User: An exposed phenylalanine lies among arginines and lysines on this target, the ribonuclease P protein component from unclassified Nitrosomonadales. What can a minibinder do with such a surface?

Target: MQNKEYKLLNADDFSSVFNFRKRLSSEHIFLHYAPNALGHFRIGFVVAKKMEKKAVRRNYIRRSIREVIKREIDKSLSVDIVFRVKKTYYRPDFKLIKRELIDLLERIKM

Starting binder: EEEEEEEEEEERIMAKLIYRAILRLKSGEYISPDGEFIIELIEDYVDDPKALDILIKLIKKYMKKQEQ

A model of the two together, with the target as the first chain:
């Protein structure tokens, strides 16, 4: 999942997603999305220091989302996605976060 | 190390988005992202409360002018 092919790489990529103005929300996560023409998904993250001050925990958040997406997303879904964290979470919350992410993915409208 | 590089790149990208939004506002250009999202982004990444207050007020001022 850290392959450059599946990552939003620069400011233009992120801007394109935000400019499309589609945002889904759960307790912990905003999911912003926009269609692309690549034939596969790409993902990016916004995990601000204000939201979680410890770098180890911010990295855990990124890793936990990647793990769920890798296993649950339709890999042929032609969409750029930005996961923006609204509320920090911890390892015991993983089951809840997985459910939130699956529900958010199901709500994406192409 | 790889995770530190990823986080640094994300921060550079967010800073670039904020900077571009400010330049577009200054030039009178319509902000493609909603100005409310730019405010949310600034709130996420700017720690100094005084700087934050100034930036938010400036952005709201320029957004108001664009609506005219």
């Amino acid at each position: 999942m850290q392959n450059k092919e599946y990552k939003l790489l620069n400011a233009d990529d992120f801007s394109s997603v935000f400019n499309f103005r589609k945002r889904l929300s759960s307790e912990h996560i905003f999911l912003h999305y926009a269609p692309n023409a690549l034939g596969h998904f790409r993902i990016g993250f916004v995990v601000a220091k204000k939201m979680e001050k410890k770098a180890v925990r911010r990295n855990y958040i990124r890793r936990s989302i990647r793990e769920v997406i890798k296993r649950e997303i339709d890999k042929s879904l032609s969409v750029d996605i930005v996961f923006r964290v609204k509320k920090t979470y911890y390892r015991p919350d993983f089951k809840l976060i997985k459910r939130e992410l699956i529900d958010l993915l199901e709500r994406i409208k192409m | 190390e790889e995770e530190e590089e990823e986080e640094e790149e994300e921060e550079r990208i967010m800073a670039k988005l904020i900077y571009r939004a400010i330049l577009r506002l200054k030039s009178g250009e319509y902000i493609s992202p909603d100005g409310e999202f730019i405010i949310e982004l600034i709130e996420d990444y700017v720690d100094d409360p005084k700087a934050l207050d100034i930036l938010i007020k400036l952005i709201k001022k320029y957004m108001k002018k664009q609506e005219q």

Model: It starts by laying two helices across the site. All structures and outcomes here are computed, not measured. Each round is compared with the baseline, the best design so far. Changed positions are the binder's, and the residues they touch are the target's.

User: I13 packs against N10, A11 and F14, and E40 pairs with R23 and R84. True or false: I to K at position 13 with E to S at position 40 strengthens binding.

Model: False; predicted binding gets much weaker. No reliable pose emerges. Losing either the hydrophobic packing or the salt bridges could explain it.

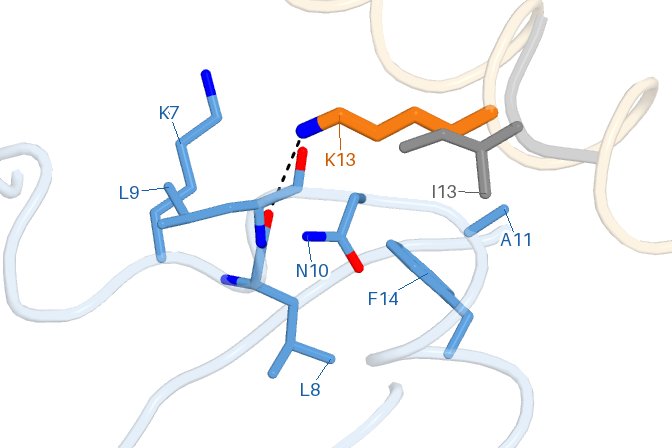
I to K at position 13 near target N10, A11 and F14, with the old side chain gray, the new one orange and the target blue. Throughout, dashed lines are the polar contacts of just the one model drawn; the text goes by what most predictions agree on, which may be fewer bonds.

User: M14 rests on target F14 and V46. Does M to E at position 14, with E to D at position 40, hurt?

Model: Yes, predicted binding suffers badly. The pose is again uncertain. A charge probably suits that greasy patch poorly, and the shorter aspartate may contribute.

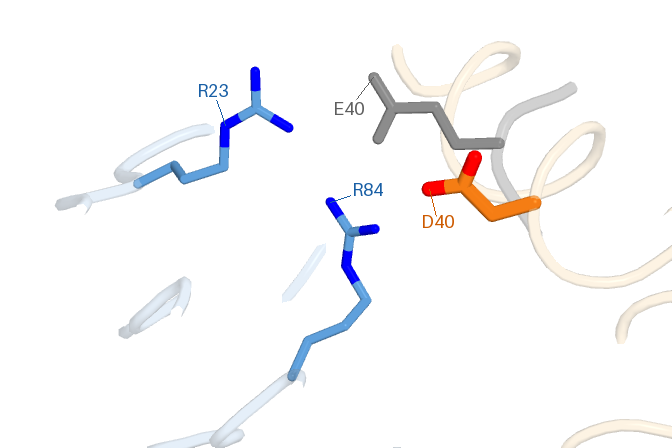
E to D at position 40, overlaid on the earlier pose beside target R23 and R84.

User: E6 forms a salt bridge with R66. What does E to Y at position 6 do to the complex?

Model: Weakens it, in the model. Tyrosine leans on K7, apparently a poor trade for the bridge, and binder E7 loses its own bridge to R62.

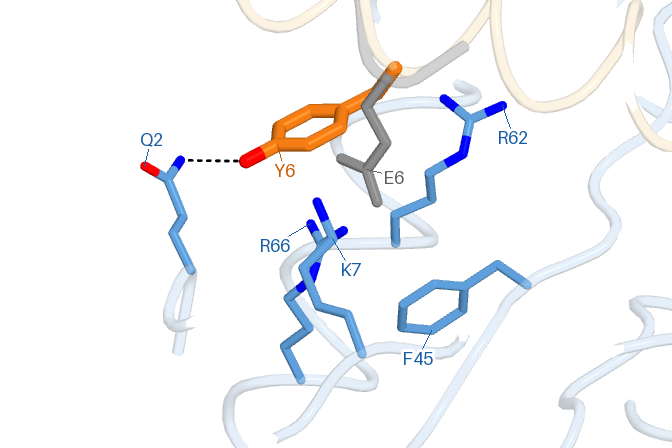
E to Y at position 6, with target K7, R62 and R66.

User: E9 grazes L9, and K16 touches A11. True or false: E to R at position 9 with K to E at position 16 strengthens binding.

Model: True, predicted binding improves, and this becomes the baseline. R9 packs on L9 despite the like charge of K7 nearby, E16 still touches A11, and binder V46 gains a backbone hydrogen bond to target K50. Either change could be responsible.

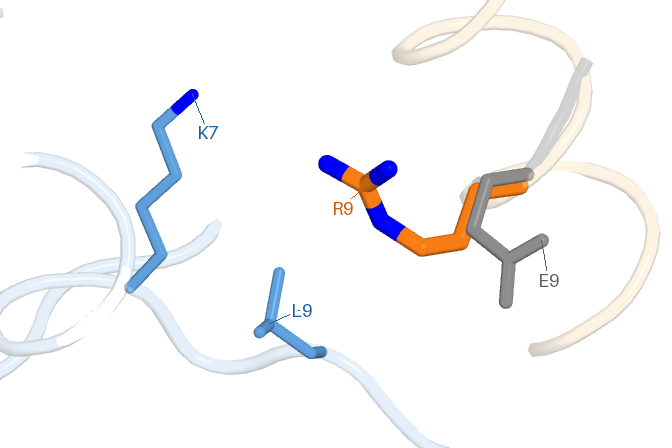
E to R at position 9, beside target K7 and L9.

User: E3 touches N59 and pairs with R63; D44 touches A48 and pairs with R84. Does E to Q at position 3, with D to F at position 44, hurt?

Model: Yes, it hurts predicted binding. Q3 hydrogen-bonds to N59, and F44 lies against target V46, A48, R84 and V85. The added contact seems not to repay two lost salt bridges.

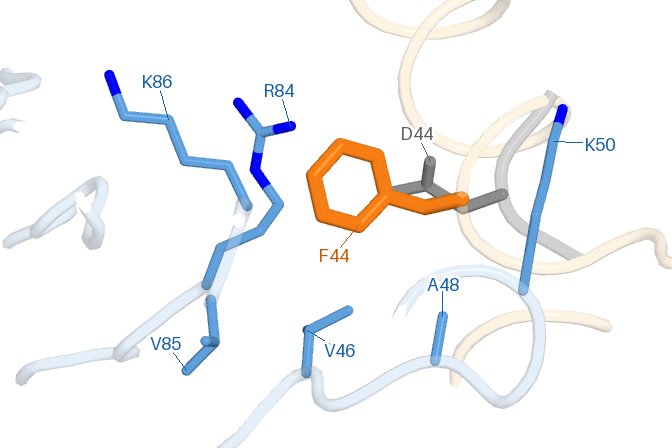
D to F at position 44, among target V46, A48, R84 and V85.

User: L17 sits on A11, S15 and F18. What does L to M at position 17 do, alongside E to N at position 40, the partner of R23 and R84?

Model: The modelled complex weakens. M17 packs on A11, F14 and F18, while N40 only brushes R84. The missing charge is a plausible cause, though not isolated.

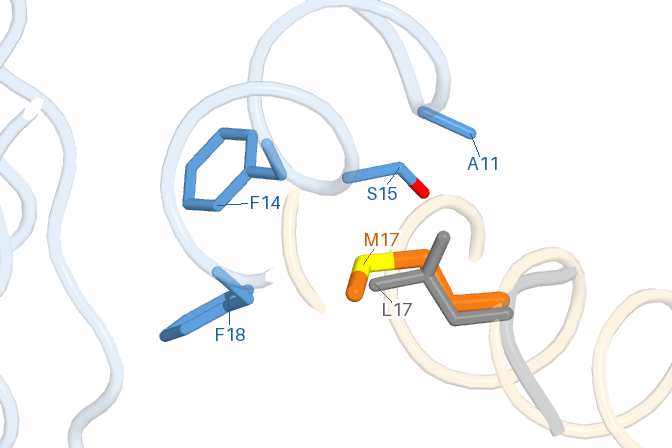
L to M at position 17, with target A11, F14, S15 and F18.

User: E11 pairs with K49. True or false: E to K at position 11 strengthens binding.

Model: False; predicted binding is essentially unchanged, so the baseline stays. The lysine finds no lasting partner, suggesting that bridge is dispensable.

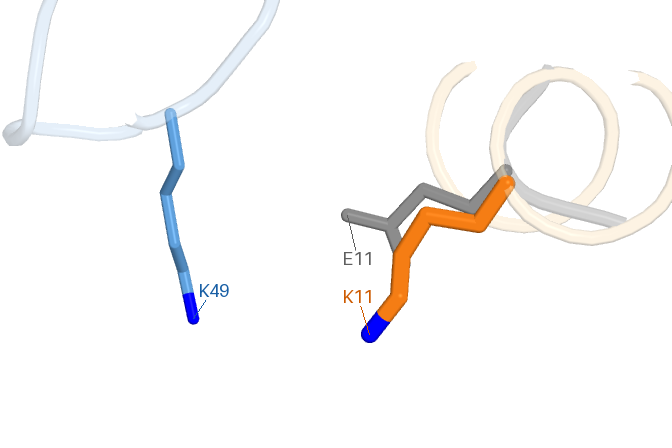
E to K at position 11, near target K49.

User: F37 packs against F18, H32 and R84. Does F to R at position 37 hurt, with the arginine-pairing E also changed to D at position 40?

Model: Yes, predicted binding drops. R37 hydrogen-bonds to the backbone of R21 but sits near positive R23, and D40 scarcely reaches its arginines. Lost packing and lost pairing may both matter.

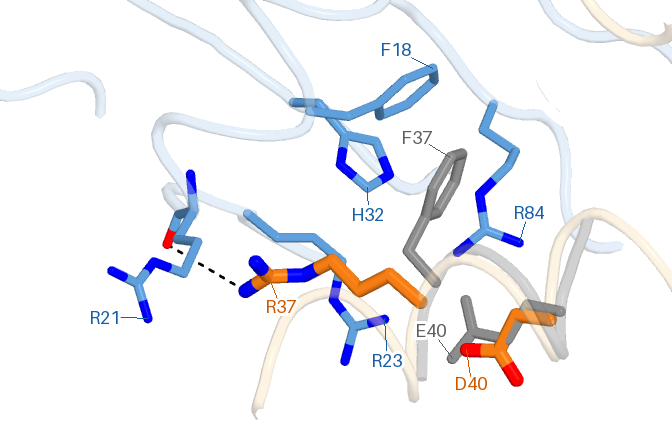
F to R at position 37 and E to D at position 40, with target F18, R21, R23, H32 and R84.

User: D44 touches A48 and pairs with R84. What does D to E at position 44 do?

Model: Nothing notable in the prediction, and it is not kept. The longer acid preserves both contacts.

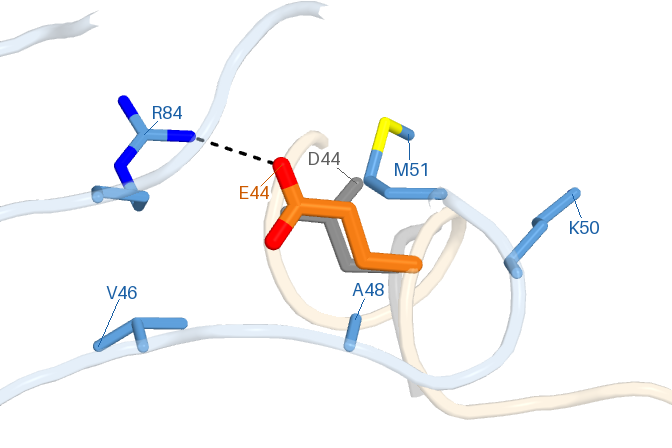
D to E at position 44, beside target A48 and R84.

User: From that same aspartate, true or false: D to L at position 44 strengthens binding.

Model: True, predicted binding improves, giving a new baseline. Leucine gives up the R84 bridge and stays against A48. A moderately sized hydrophobic group probably suits this partly nonpolar spot better than an acid.

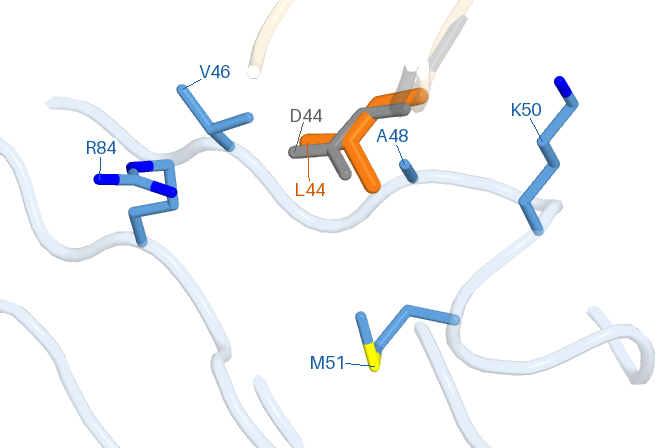
D to L at position 44, with target V46, A48, M51 and R84.

User: F37 contacts F18, H32 and R84, and binder V46 has its backbone bond to target K50. Does F to I at position 37, with V to K at position 46, hurt?

Model: No, it helps predicted binding, and both join the baseline. I37 keeps F18 and H32, while K46 has no stable contact. Binder L41 now reaches F18, E43 pairs with target K50, and E6 packs on R62. The helices may seat better, but neither change can be credited alone.

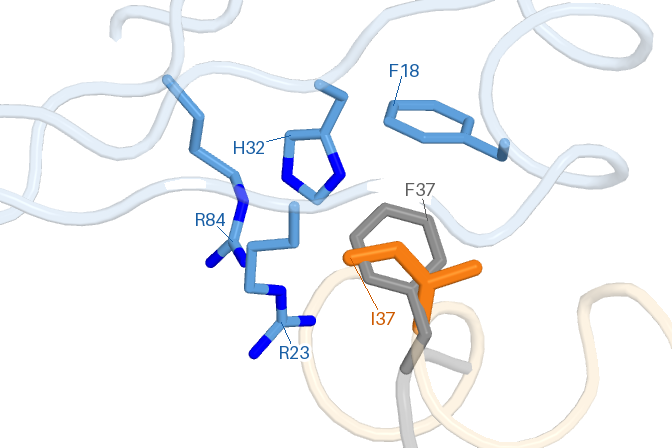
F to I at position 37, with target F18, H32 and R84.

User: E10 touches F45 and pairs with R62; L41 touches F18. What do E to P at position 10 and L to S at position 41 do?

Model: They greatly weaken the modelled complex. No dependable pose remains. Proline may disrupt the first helix, and serine offers F18 little to pack against.

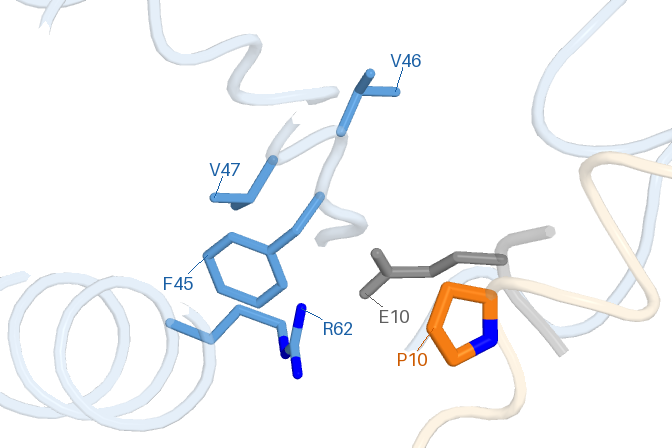
E to P at position 10, near target F45 and R62.

User: L17 covers A11, S15 and F18; K57 has no steady partner. True or false: L to I at position 17 with K to E at position 57 strengthens binding.

Model: False; predicted binding hardly moves, so neither is kept. I17 packs on A11, F14 and F18, apparently an adequate substitute, and E57 stays free.

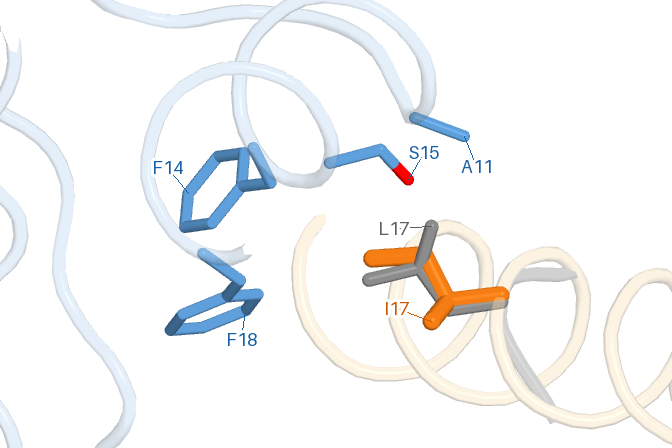
L to I at position 17, with target A11, F14, S15 and F18.

User: E43 holds target K50 by a salt bridge and a backbone hydrogen bond. Does E to F at position 43 hurt?

Model: No, predicted binding is about the same, and the baseline stands. The ring packs against that lysine, perhaps offsetting the lost bonds.

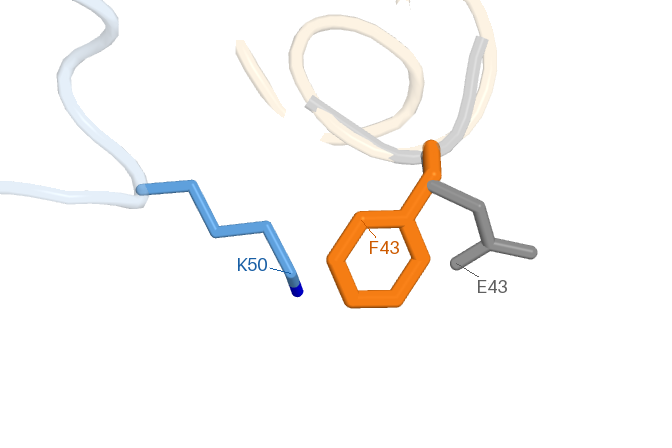
E to F at position 43, beside target K50.

User: The binder's own K50, on its third helix, has no lasting contact. What does K to F at position 50 do?

Model: Nothing notable is predicted, and it is dropped. The phenylalanine does not engage the target either.

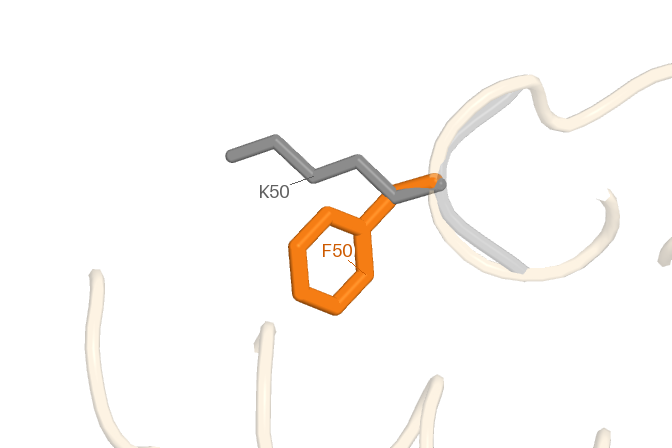
K to F at position 50, with no target residue close enough to draw.

User: E6 touches R62 and pairs with R66; I37 touches F18 and H32. True or false: E to W at position 6 with I to S at position 37 strengthens binding.

Model: False; predicted binding falls sharply. W6 lies against K4, K7 and L9, S37 makes only glancing contacts, and binder E3 swaps R63 for R66. Losing the acid at position 6 and the packing on F18 may both cost.

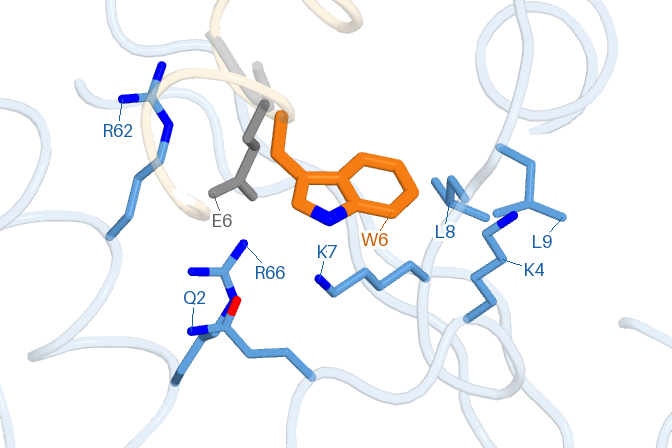
E to W at position 6, with target K4, K7, L9, R62 and R66.

User: Neither K46 nor D53 steadily touches the target. Does K to S at position 46, with D to N at position 53, hurt?

Model: Yes, it hurts predicted binding. S46 skims target K50 and N53 stays free. Binder L41 loses F18 and L44 loses M51, hinting at an indirect effect.

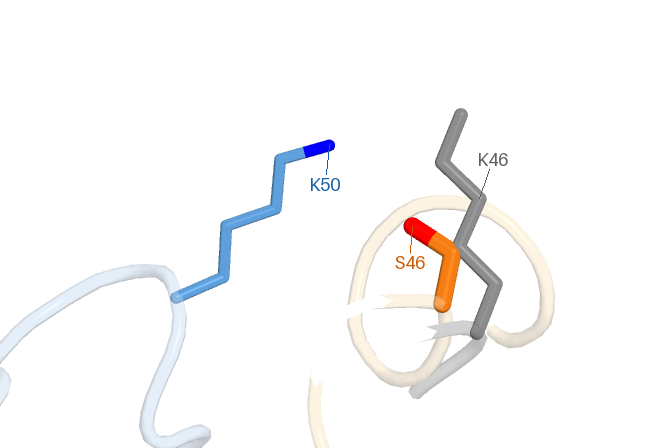
K to S at position 46, near target K50.

User: What does K to S at position 46 do alone?

Model: It weakens the modelled complex greatly. Serine again skims target K50, L41 again loses F18, and E43 loses its salt bridge. Lysine may support the second helix better, but its own contacts do not explain the effect.

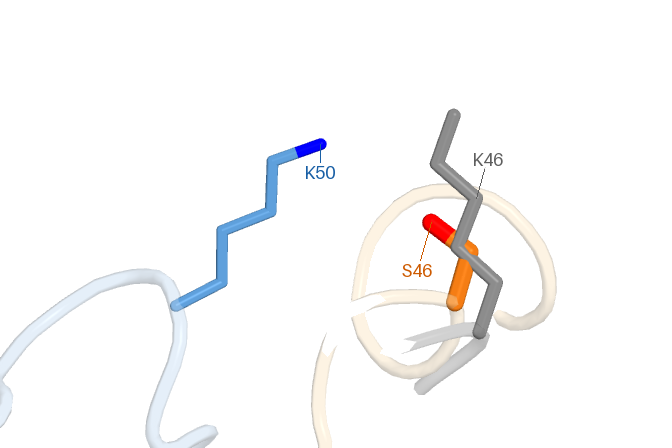
K to S at position 46 as a single change, near target K50.

User: E7 pairs with R58 and R62, and D48 with K49. True or false: E to A at position 7 with D to Y at position 48 strengthens binding.

Model: False; predicted binding gets far weaker. A7 only brushes R62, and Y48 only brushes V47. Stripping these charge pairs together is the likely cause.

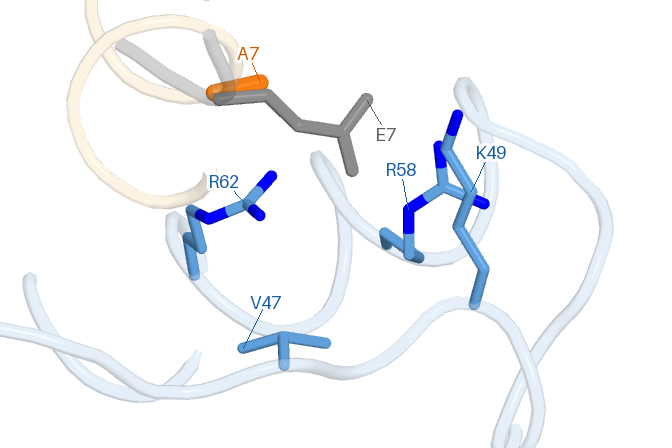
E to A at position 7, with target R58 and R62.

User: Which design comes out best, and what does this target want?

Model: The last baseline, with R9, E16, I37, L44 and K46, has a confidently modelled interface and is predicted to bind far better than the start.

Final binder: EEEEEEEEREERIMAELIYRAILRLKSGEYISPDGEIIIELIELYKDDPKALDILIKLIKKYMKKQEQ

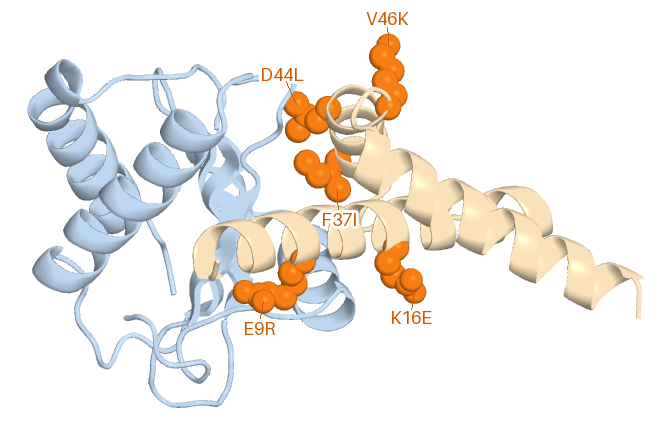
The final complex, target pale blue and binder pale orange, with changed side chains as orange spheres.

The predictions favor hydrophobic side chains at binder positions 13, 14, 17, 37 and 41, covering target A11, F14 and F18, plus leucine at 44 against A48 and M51. Around these they favor glutamates: 3, 6, 7 and 10 facing R58, R62, R63 and R66, and 40 reaching R23 and R84. Much of that evidence comes from paired changes, so individual contributions remain uncertain.

They also favor keeping lysine at 46, while 11, 43 and 50 tolerate the changes tried. They argue against polar or charged groups in the hydrophobic patch, aromatics at 6, shorter side chains at 40, serine at 46 and proline within the first helix.